The binder covers a patch of helix, strand and loop where exposed leucines and a phenylalanine lie among glutamates and lysines. This surface belongs to a creatinase N-terminal domain-containing protein from Oribacterium sp. oral taxon 078, and the sequence may represent just one domain.

Target: MERKRESRLSELSQIVSLLLEKKPETEFLLLSPLRSSYLSGDYGLLVTACDRELYLDLSEEEAFLPVPELREQIEEDLSAFPSGEEREKRRLLGAELYEAELERFFSELCSELGERLLAEGRRVFFGFGIYMERVDPLFSSGELSLS

Starting antibody Fv: VH: DVQLQESGPSLVKPSQTLSLTCSVTGDSITKFRLSWIRKFPGNRLEYMGYVRGKDITYYNPSLKSRISITRDTSKNQYYLDLNSVTTEDTATYYCANLTRDYWGQGTLVTVSA VL: DIVLTQSPATLSVTPGNSVSLSCRASQSVINQLHWYQQKSHESPRLLIKYASILQSGIPSRFSGSGSGTDFTLSINSVETEDFGMYFCQQSYGLNYTFGGGTKLEIK

Here is the predicted structure of the unmutated complex.
């Protein structure tokens, strides 16, 4: 994933700029694994722009950020198992590890992008987690509560 | 379970205002984003605009001088008003939430003298 | 506005054969491109979101590919229930736009 760091940062920045233009009142940018994409091999993150009501904000804007290098790594790891049901069972069992790697990687990118946005006068909170669940902070430009 | 249903007149005369209602059941509309989309004869789809929480709106620039999208949270209803209609506004009108893929059944409105 | 050009306008196919439908955008939409099916007398139904993400309840014979300006919807082994209109739609711009549609009909 580090080989493509600048590409992912550029795409995240484009997506965030798009979402903030469409929803200027955004206070939170929430990154969530899109688990429905695992079976199609399209590993990536749903980025949701919300106000303080988070997932209760039904006027959210969203976009999808693909992470093709994660797909490459996962498919290589799974190639050690017989195709079919066993490989798919292994894919689902490993989901938490893939999501933890995504969180670690994007924590650095969100910190960098958050600082750029703050320097431009834009205050947002970046969070990571499962859609409609509690989120972990990745970046905060001020005192924000997620309770 | 969310359901959307359009209602309003099926015939409107040129130069009048086309007024439609979208009724939502199964959820509160306080934060619900509601879009209007229309399908012309010949199967061309056009995004018209939305209203969302805090009554924030977006309108397609081609319609901006004629369109109004509003809501009444106490009735769980959304409204489309399109002023100064012509025969080119004849279409099937849909209310929808595109994020969740909720659509009404659509209502055909004919603009004719 | 971002113009989406779909081709072909009409596609005649014998059930069991595979087809591909094209959507070309007038500028990059990254992956903010979605595919809808609309059968006669029905509302549109979302098939594919974000170029390639198959929606829940949609048969696996449907798939999407592409990014930027060139996108493809593929149907492996077309079934009789697949006939109808197919539209691409972009959500990159402030104004959402739809393609002109492809009619899939029985040969």
């Amino acid at each position: 994933m580090e080989r493509k760091r600048e590409s992912r940062l550029s795409e995240l920045s484009q997506i965030v700029s798009l979402l903030l233009e469409k929803k200027p009142e955004t206070e939170f940018l929430l990154l969530s694994p899109l688990r429905s994409s695992y079976l199609s091999g399209d590993y990536g993150l749903l980025v949701t722009a919300c106000d303080r009501e988070l997932y209760l904000d039904l006027s959210e804007e969203e976009a999808f950020l693909p992470v093709p290098e994660l797909r490459e790594q996962i498919e290589e790891d799974l190639s050690a198992f017989p195709s079919g049901e066993e490989r798919e069972k292994r894919r689902l069992l490993g989901a938490e590890l893939y999501e933890a790697e995504l969180e670690r990687f994007f924590s650095e990118l969100c910190s960098e992008l958050g600082e750029r946005l703050l320097a431009e006068g834009r205050r947002v909170f970046f969070g990571f987690g499962i859609y409609m669940e509690r989120v972990d902070p990745l970046f905060s430009s001020g005192e924000l509560s997620l309770s | 379970d969310v359901q959307l249903q359009e209602s309003g007149p099926s015939l409107v005369k040129p130069s009048q205002t086309l007024s439609l209602t979208c009724s939502v059941t199964g959820d509160s509309i306080t934060k619900f984003r509601l879009s209007w989309i229309r399908k012309f004869p010949g199967n061309r789809l056009e995004y018209m605009g939305y209203v969302r929480g805090k009554d924030i709106t977006y309108y397609n620039p081609s319609l901006k001088s004629r369109i109004s999208i509003t809501r009444d949270t106490s009735k769980n209803q959304y409204y489309l008003d399109l002023n100064s209609v012509t025969t080119e506004d004849t279409a099937t009108y849909y209310c929808a939430n595109l994020t969740r893929d909720y659509w009404g059944q659509g209502t055909l409105v004919t603009v004719s003298a | 506005d971002i113009v989406l050009t779909q081709s072909p306008a009409t596609l005649s196919v014998t059930p069991g054969n595979s087809v591909s439908l094209s959507c070309r955008a007038s500028q990059s939409v990254i992956n903010q491109l979605h595919w809808y099916q609309q059968k006669s007398h029905e509302s549109p139904r979302l098939l594919i979101k974000y170029a390639s993400i198959l929606q829940s309840g949609i048969p696996s014979r449907f798939s999407g590919s592409g990014s930027g300006t060139d996108f493809t919807l593929s149907i492996n082994s077309v079934e009789t229930e697949d006939f109808g209109m197919y539209f691409c739609q972009q959500s990159y711009g402030l104004n959402y736009t739809f393609g002109g549609g492809t009619k899939l009909e029985i040969k």

Nothing was tested at the bench: all structures and binding effects are model predictions. Each variant is compared with the parent, the best design so far. Residues are numbered sequentially along each chain; the binder's are marked VH or VL, and unmarked ones are the target's.

## VL position 30

What does VL Ile30→Asn do in CDR-L1? Predicted binding is unchanged. The isoleucine packs against Gln14, whereas the polar asparagine only grazes it, suggesting that this contact contributes little. The starting design remains the parent.

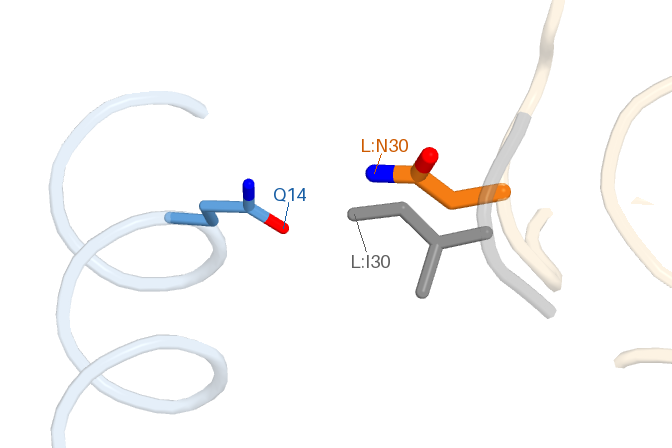
VL Ile30→Asn beside Gln14, with the old side chain gray, the new one orange and target residues blue. Here and below, any dashes link polar atoms that lie close in one sampled model; the description keeps to bonds found in a majority of the models.

## VH position 27

How does VH Asp27→Ile fare in CDR-H1? It is predicted to be neutral. The aspartate hardly reaches Leu58, while isoleucine rests against it. The hydrophobic pairing is chemically sensible but brings no clear gain, and the parent stays.

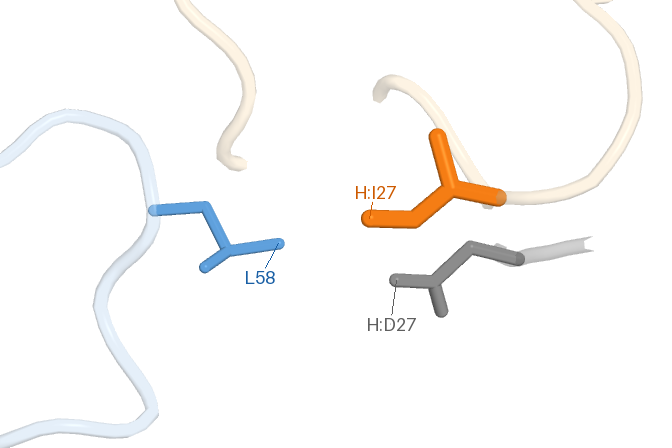
VH Asp27→Ile with Leu58.

## VL position 52

What follows from VL Ser52→Gln in CDR-L2? The edit is predicted to be tolerated. Glutamine's longer side chain turns a glancing contact with Asp42 into packing, but VL Ile53 loses contact with Ser37. These shifts may cancel, and the edit is not kept.

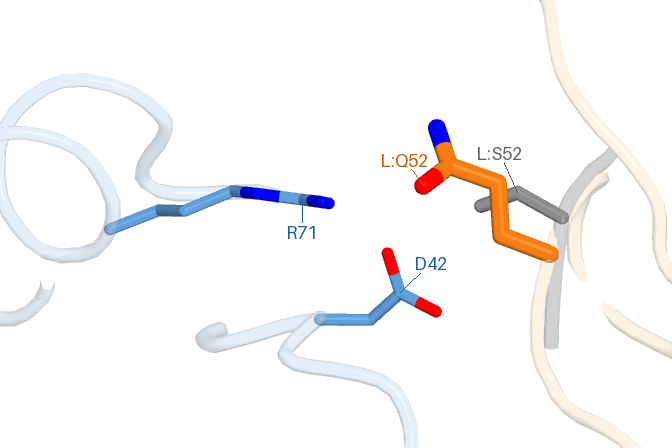
VL Ser52→Gln near Asp42 and Arg71.

## VL position 92

Does VL Tyr92→Leu, in CDR-L3, alter predicted binding? It stays about the same. Leucine lies against Leu18 just as tyrosine does, so the aromatic ring appears dispensable. The parent is retained.

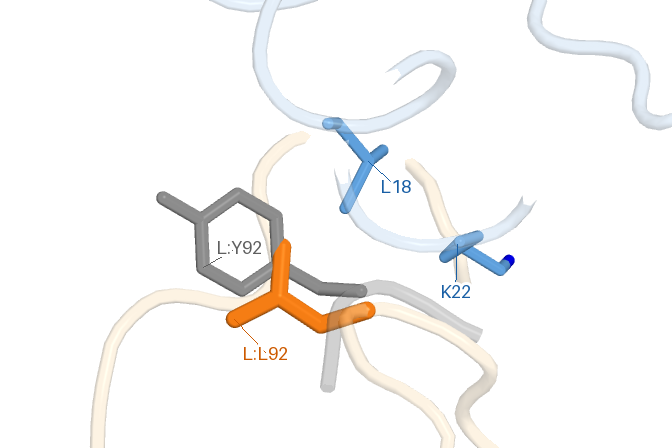
VL Tyr92→Leu with Leu18 and Lys22.

## VH position 33

What is the effect of VH Arg33→Tyr in CDR-H1? It is expected to reduce affinity. Although close to the like-charged Lys23, the arginine forms a salt bridge with Glu61 and a hydrogen bond to the Ser59 backbone. Tyrosine merely packs against Ser59, and VL Tyr50 also loses its hydrogen bond to Glu62. Removing a positive charge from this acidic stretch is a likely cause, and the arginine stays.

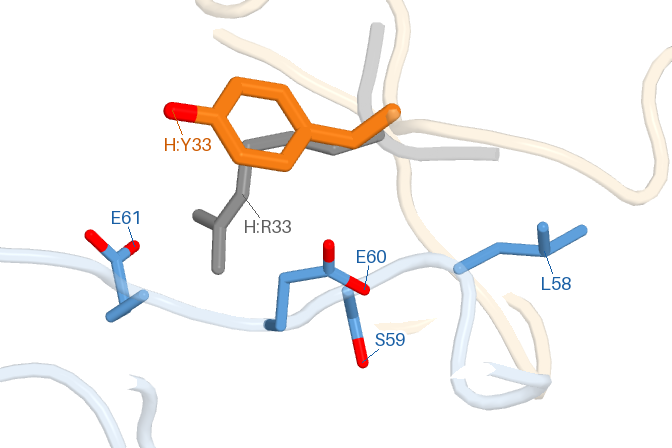
VH Arg33→Tyr with Leu58, Ser59, Glu60 and Glu61.

## VL position 91

How does the model respond to VL Ser91→Gln in CDR-L3? Predicted binding is unchanged. Both residues hydrogen-bond to Lys22 through their own backbone, which probably explains why the side chain matters little. The serine remains.

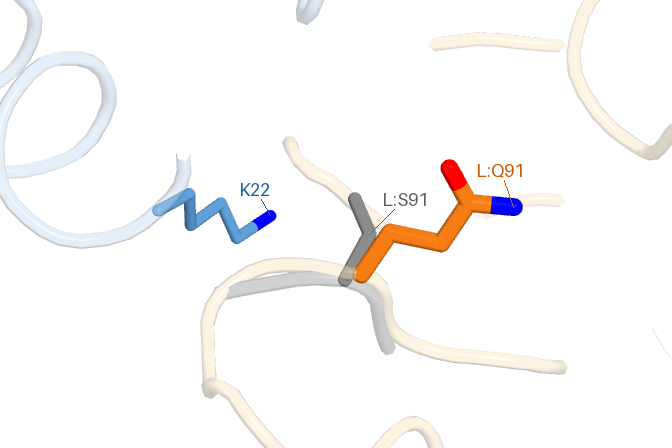
VL Ser91→Gln beside Lys22.

## VL position 92 again

What about VL Tyr92→Ile? This edit is predicted to be neutral and is set aside. Isoleucine preserves the packing against Leu18, so this surface seems to accept aromatic and branched aliphatic side chains about equally.

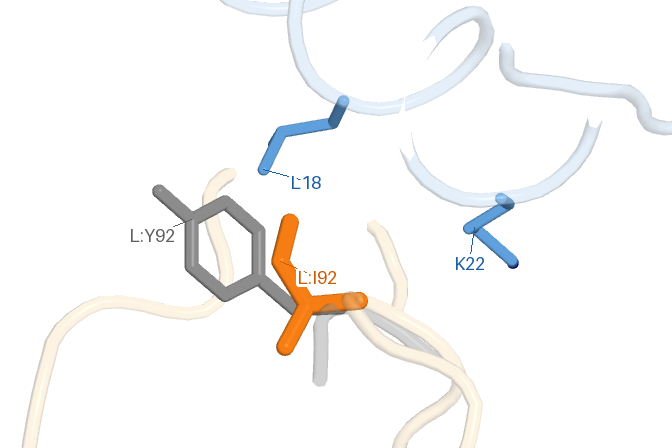
VL Tyr92→Ile with Leu18 and Lys22.

## VL position 94

What happens with VL Leu94→Gly in CDR-L3? Little change in affinity is expected. Leucine packs against Glu21 and Lys22, while glycine only brushes Lys22. VL Tyr92 gains a hydrogen bond to Gln14, but VH Lys31, VH Arg33 and VH Arg52 lose their hydrogen bonds or packing with Ser59. The contacts do not readily explain why this costs so little. The parent stands.

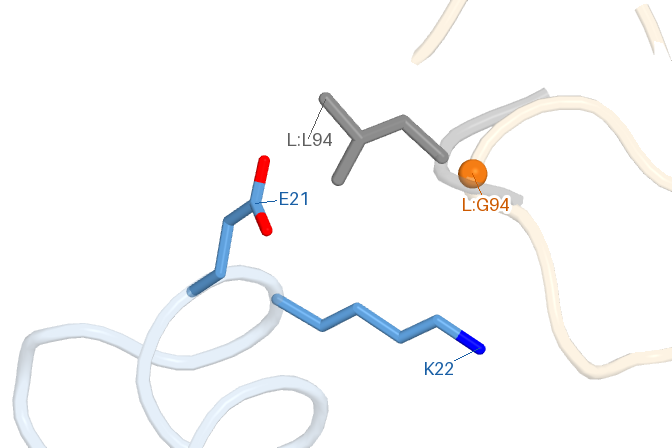
VL Leu94→Gly near Glu21 and Lys22.

## VL position 94 again

How does VL Leu94→Arg compare? It is predicted to be tolerated, with no advantage over the parent. Arginine could in principle pair with Glu21, but it makes only slight contact with Glu21 and Lys22. The leucine's packing again looks optional, though leucine is retained.

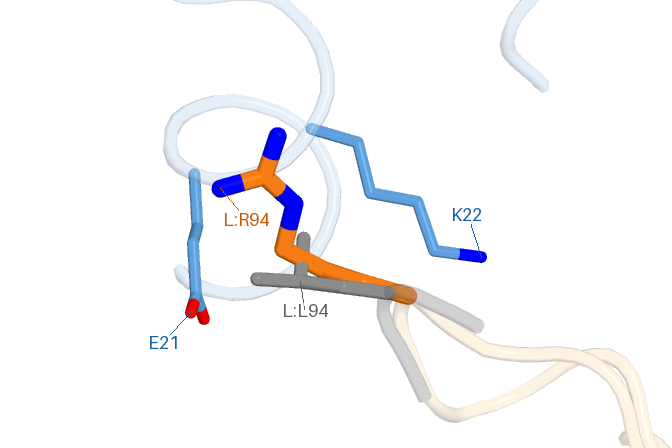
VL Leu94→Arg near Glu21 and Lys22.

## VL position 31

What does VL Asn31→His bring to CDR-L1? Predicted binding is improved. Asparagine hydrogen-bonds to the Phe64 backbone, whereas histidine packs against Phe64 and Pro66. Covering these nonpolar rings with a larger side chain plausibly outweighs the lost bond. This variant becomes the parent.

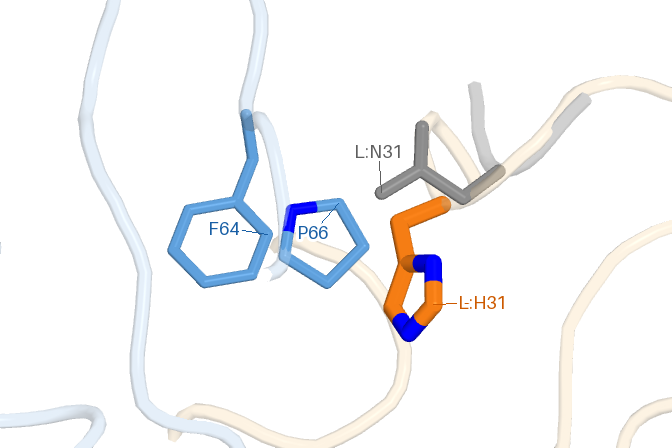
VL Asn31→His with Phe64 and Pro66.

## VL position 52 again

In the new parent, what does VL Ser52→Pro do? It is predicted to be neutral. The serine now hydrogen-bonds to Asp42, which proline can only rest against. VL Gln32 gains a hydrogen bond to the Glu62 backbone, while VL Gly93 loses its bond to Lys22 and VL Leu94 its packing with Glu21. The exchange appears roughly even, and serine is kept.

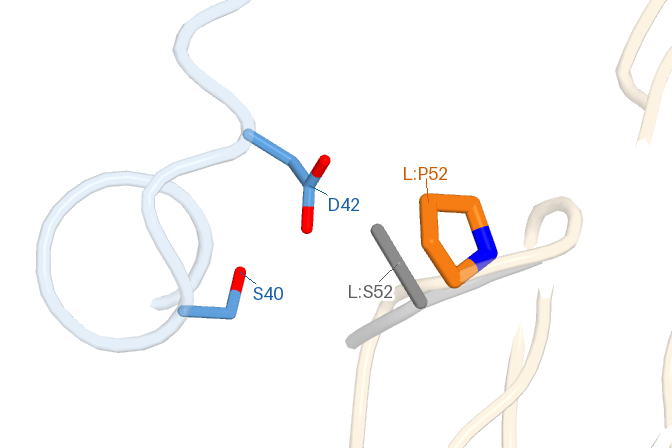
VL Ser52→Pro beside Ser40 and Asp42.

## Back to VL position 94

What comes of VL Leu94→Tyr? Predicted binding holds steady. Tyrosine keeps the packing against Glu21 and Lys22 and adds a hydrogen bond to the Glu21 backbone, while VH Arg52 loses one to the Lys22 backbone. With glycine and arginine also tolerated, this position seems permissive. The parent is unchanged.

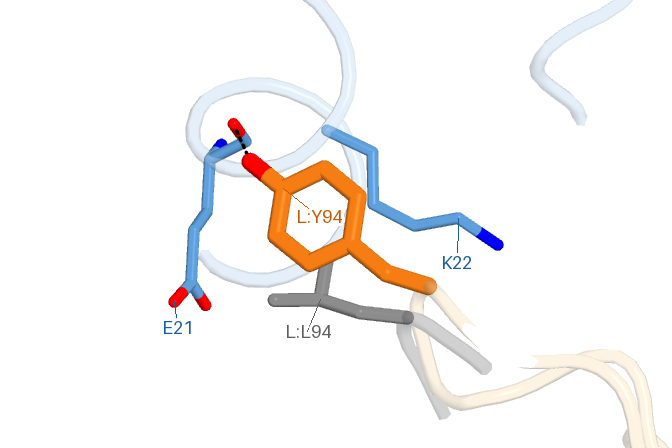
VL Leu94→Tyr with Glu21 and Lys22.

## VL position 53

How does VL Ile53→Thr fare in CDR-L2? It is predicted to be severely damaging. In this parent, isoleucine fits against Leu34, Ser36 and Ser37; threonine only skims Leu34 and Ser36. Both side chains are beta-branched, but threonine is shorter and polar, so the loss probably reflects poorer hydrophobic filling. The edit is discarded.

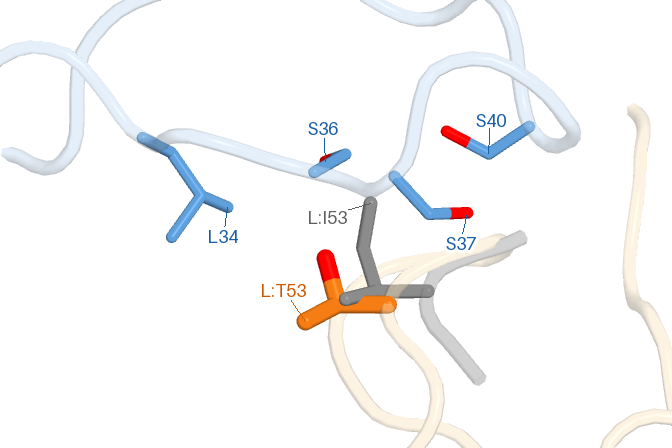
VL Ile53→Thr with Leu34, Ser36, Ser37 and Ser40.

## VL position 31 again

What is expected of VL His31→Arg? Affinity is predicted to stay about level. Arginine preserves the packing against Phe64 and Pro66 and also reaches Asp42, forming a salt bridge, while VH Lys31 gains a backbone hydrogen bond to Ser59. Burying charges has a cost, which may offset the new pairing. Histidine stays.

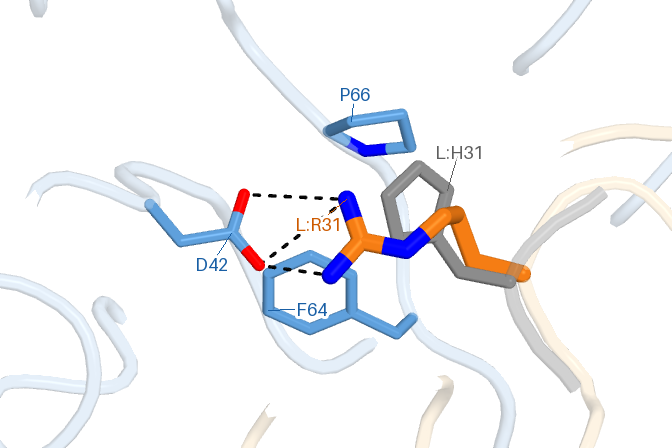
VL His31→Arg with Asp42, Phe64 and Pro66.

## Back to VL position 31

And VL His31→Tyr? It is predicted to be tolerated and is not adopted. Tyrosine packs against Pro66 but no longer Phe64. VL Ile30 gains packing with Gln14, and VH Arg52 loses its hydrogen bond to the Lys22 backbone. Histidine, arginine and tyrosine all reach Pro66, which may be their shared advantage over asparagine.

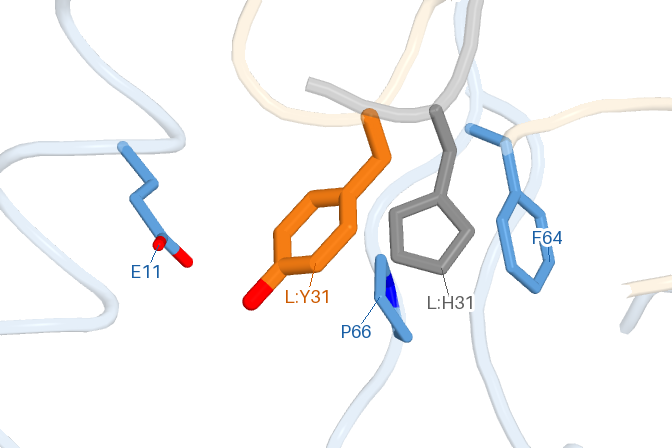
VL His31→Tyr near Glu11, Phe64 and Pro66.

## Back to VL position 92

What does VL Tyr92→Gln do? It is expected to enhance affinity. Tyrosine packs against Leu18, whereas glutamine only lightly touches Gln14, Ile15 and Leu18. Lys22 changes partners, losing hydrogen bonds to the backbones of VL Ser91 and VL Gly93 and gaining one with VL Tyr96. That rearrangement may help, but the contacts do not clearly explain the gain. The edit is carried forward.

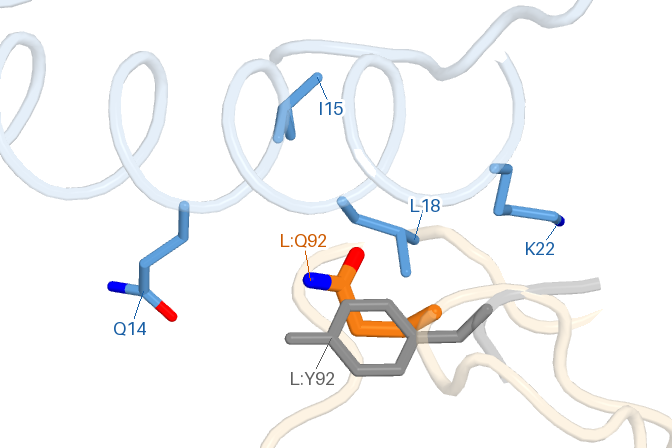
VL Tyr92→Gln with Gln14, Ile15, Leu18 and Lys22.

## The resulting design

The best design overall carries VL Asn31→His/Tyr92→Gln. Its predicted binding is greatly improved over the start, and confidence in the modelled interface is moderate.

Final Fv: VH: DVQLQESGPSLVKPSQTLSLTCSVTGDSITKFRLSWIRKFPGNRLEYMGYVRGKDITYYNPSLKSRISITRDTSKNQYYLDLNSVTTEDTATYYCANLTRDYWGQGTLVTVSA VL: DIVLTQSPATLSVTPGNSVSLSCRASQSVIHQLHWYQQKSHESPRLLIKYASILQSGIPSRFSGSGSGTDFTLSINSVETEDFGMYFCQQSQGLNYTFGGGTKLEIK

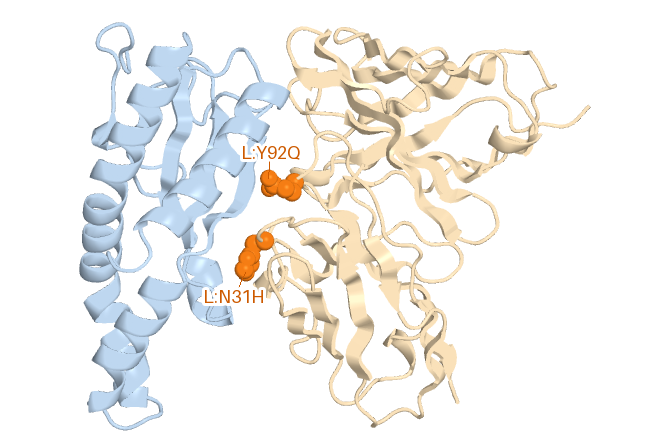
The final complex, with the target pale blue, the binder pale orange and the changed side chains as orange spheres.

## What this target favors

The predictions favor a bulky hydrophobic side chain at VL 53, where isoleucine meets Leu34, Ser37 and Phe64, and arginine at VH 33, opposite Glu61. At VL 31 they favor a side chain large enough to cover Pro66; the final histidine also packs against Phe64 and hydrogen-bonds to Asp42. At VL 92, glutamine is preferred to tyrosine, while leucine and isoleucine, tried in the earlier parent, only match tyrosine.

VL Tyr50 against Leu46, Ala63 and Phe64, and the VH Arg52 salt bridge with Glu25, also support the modelled interface, though neither position is varied. VH 27 and VL 30, 52, 91 and 94 tolerate the edits tried, and extra contacts there bring no clear predicted gain. Above all, the predictions argue against a small polar residue at VL 53, and next against giving up the positive charge at VH 33.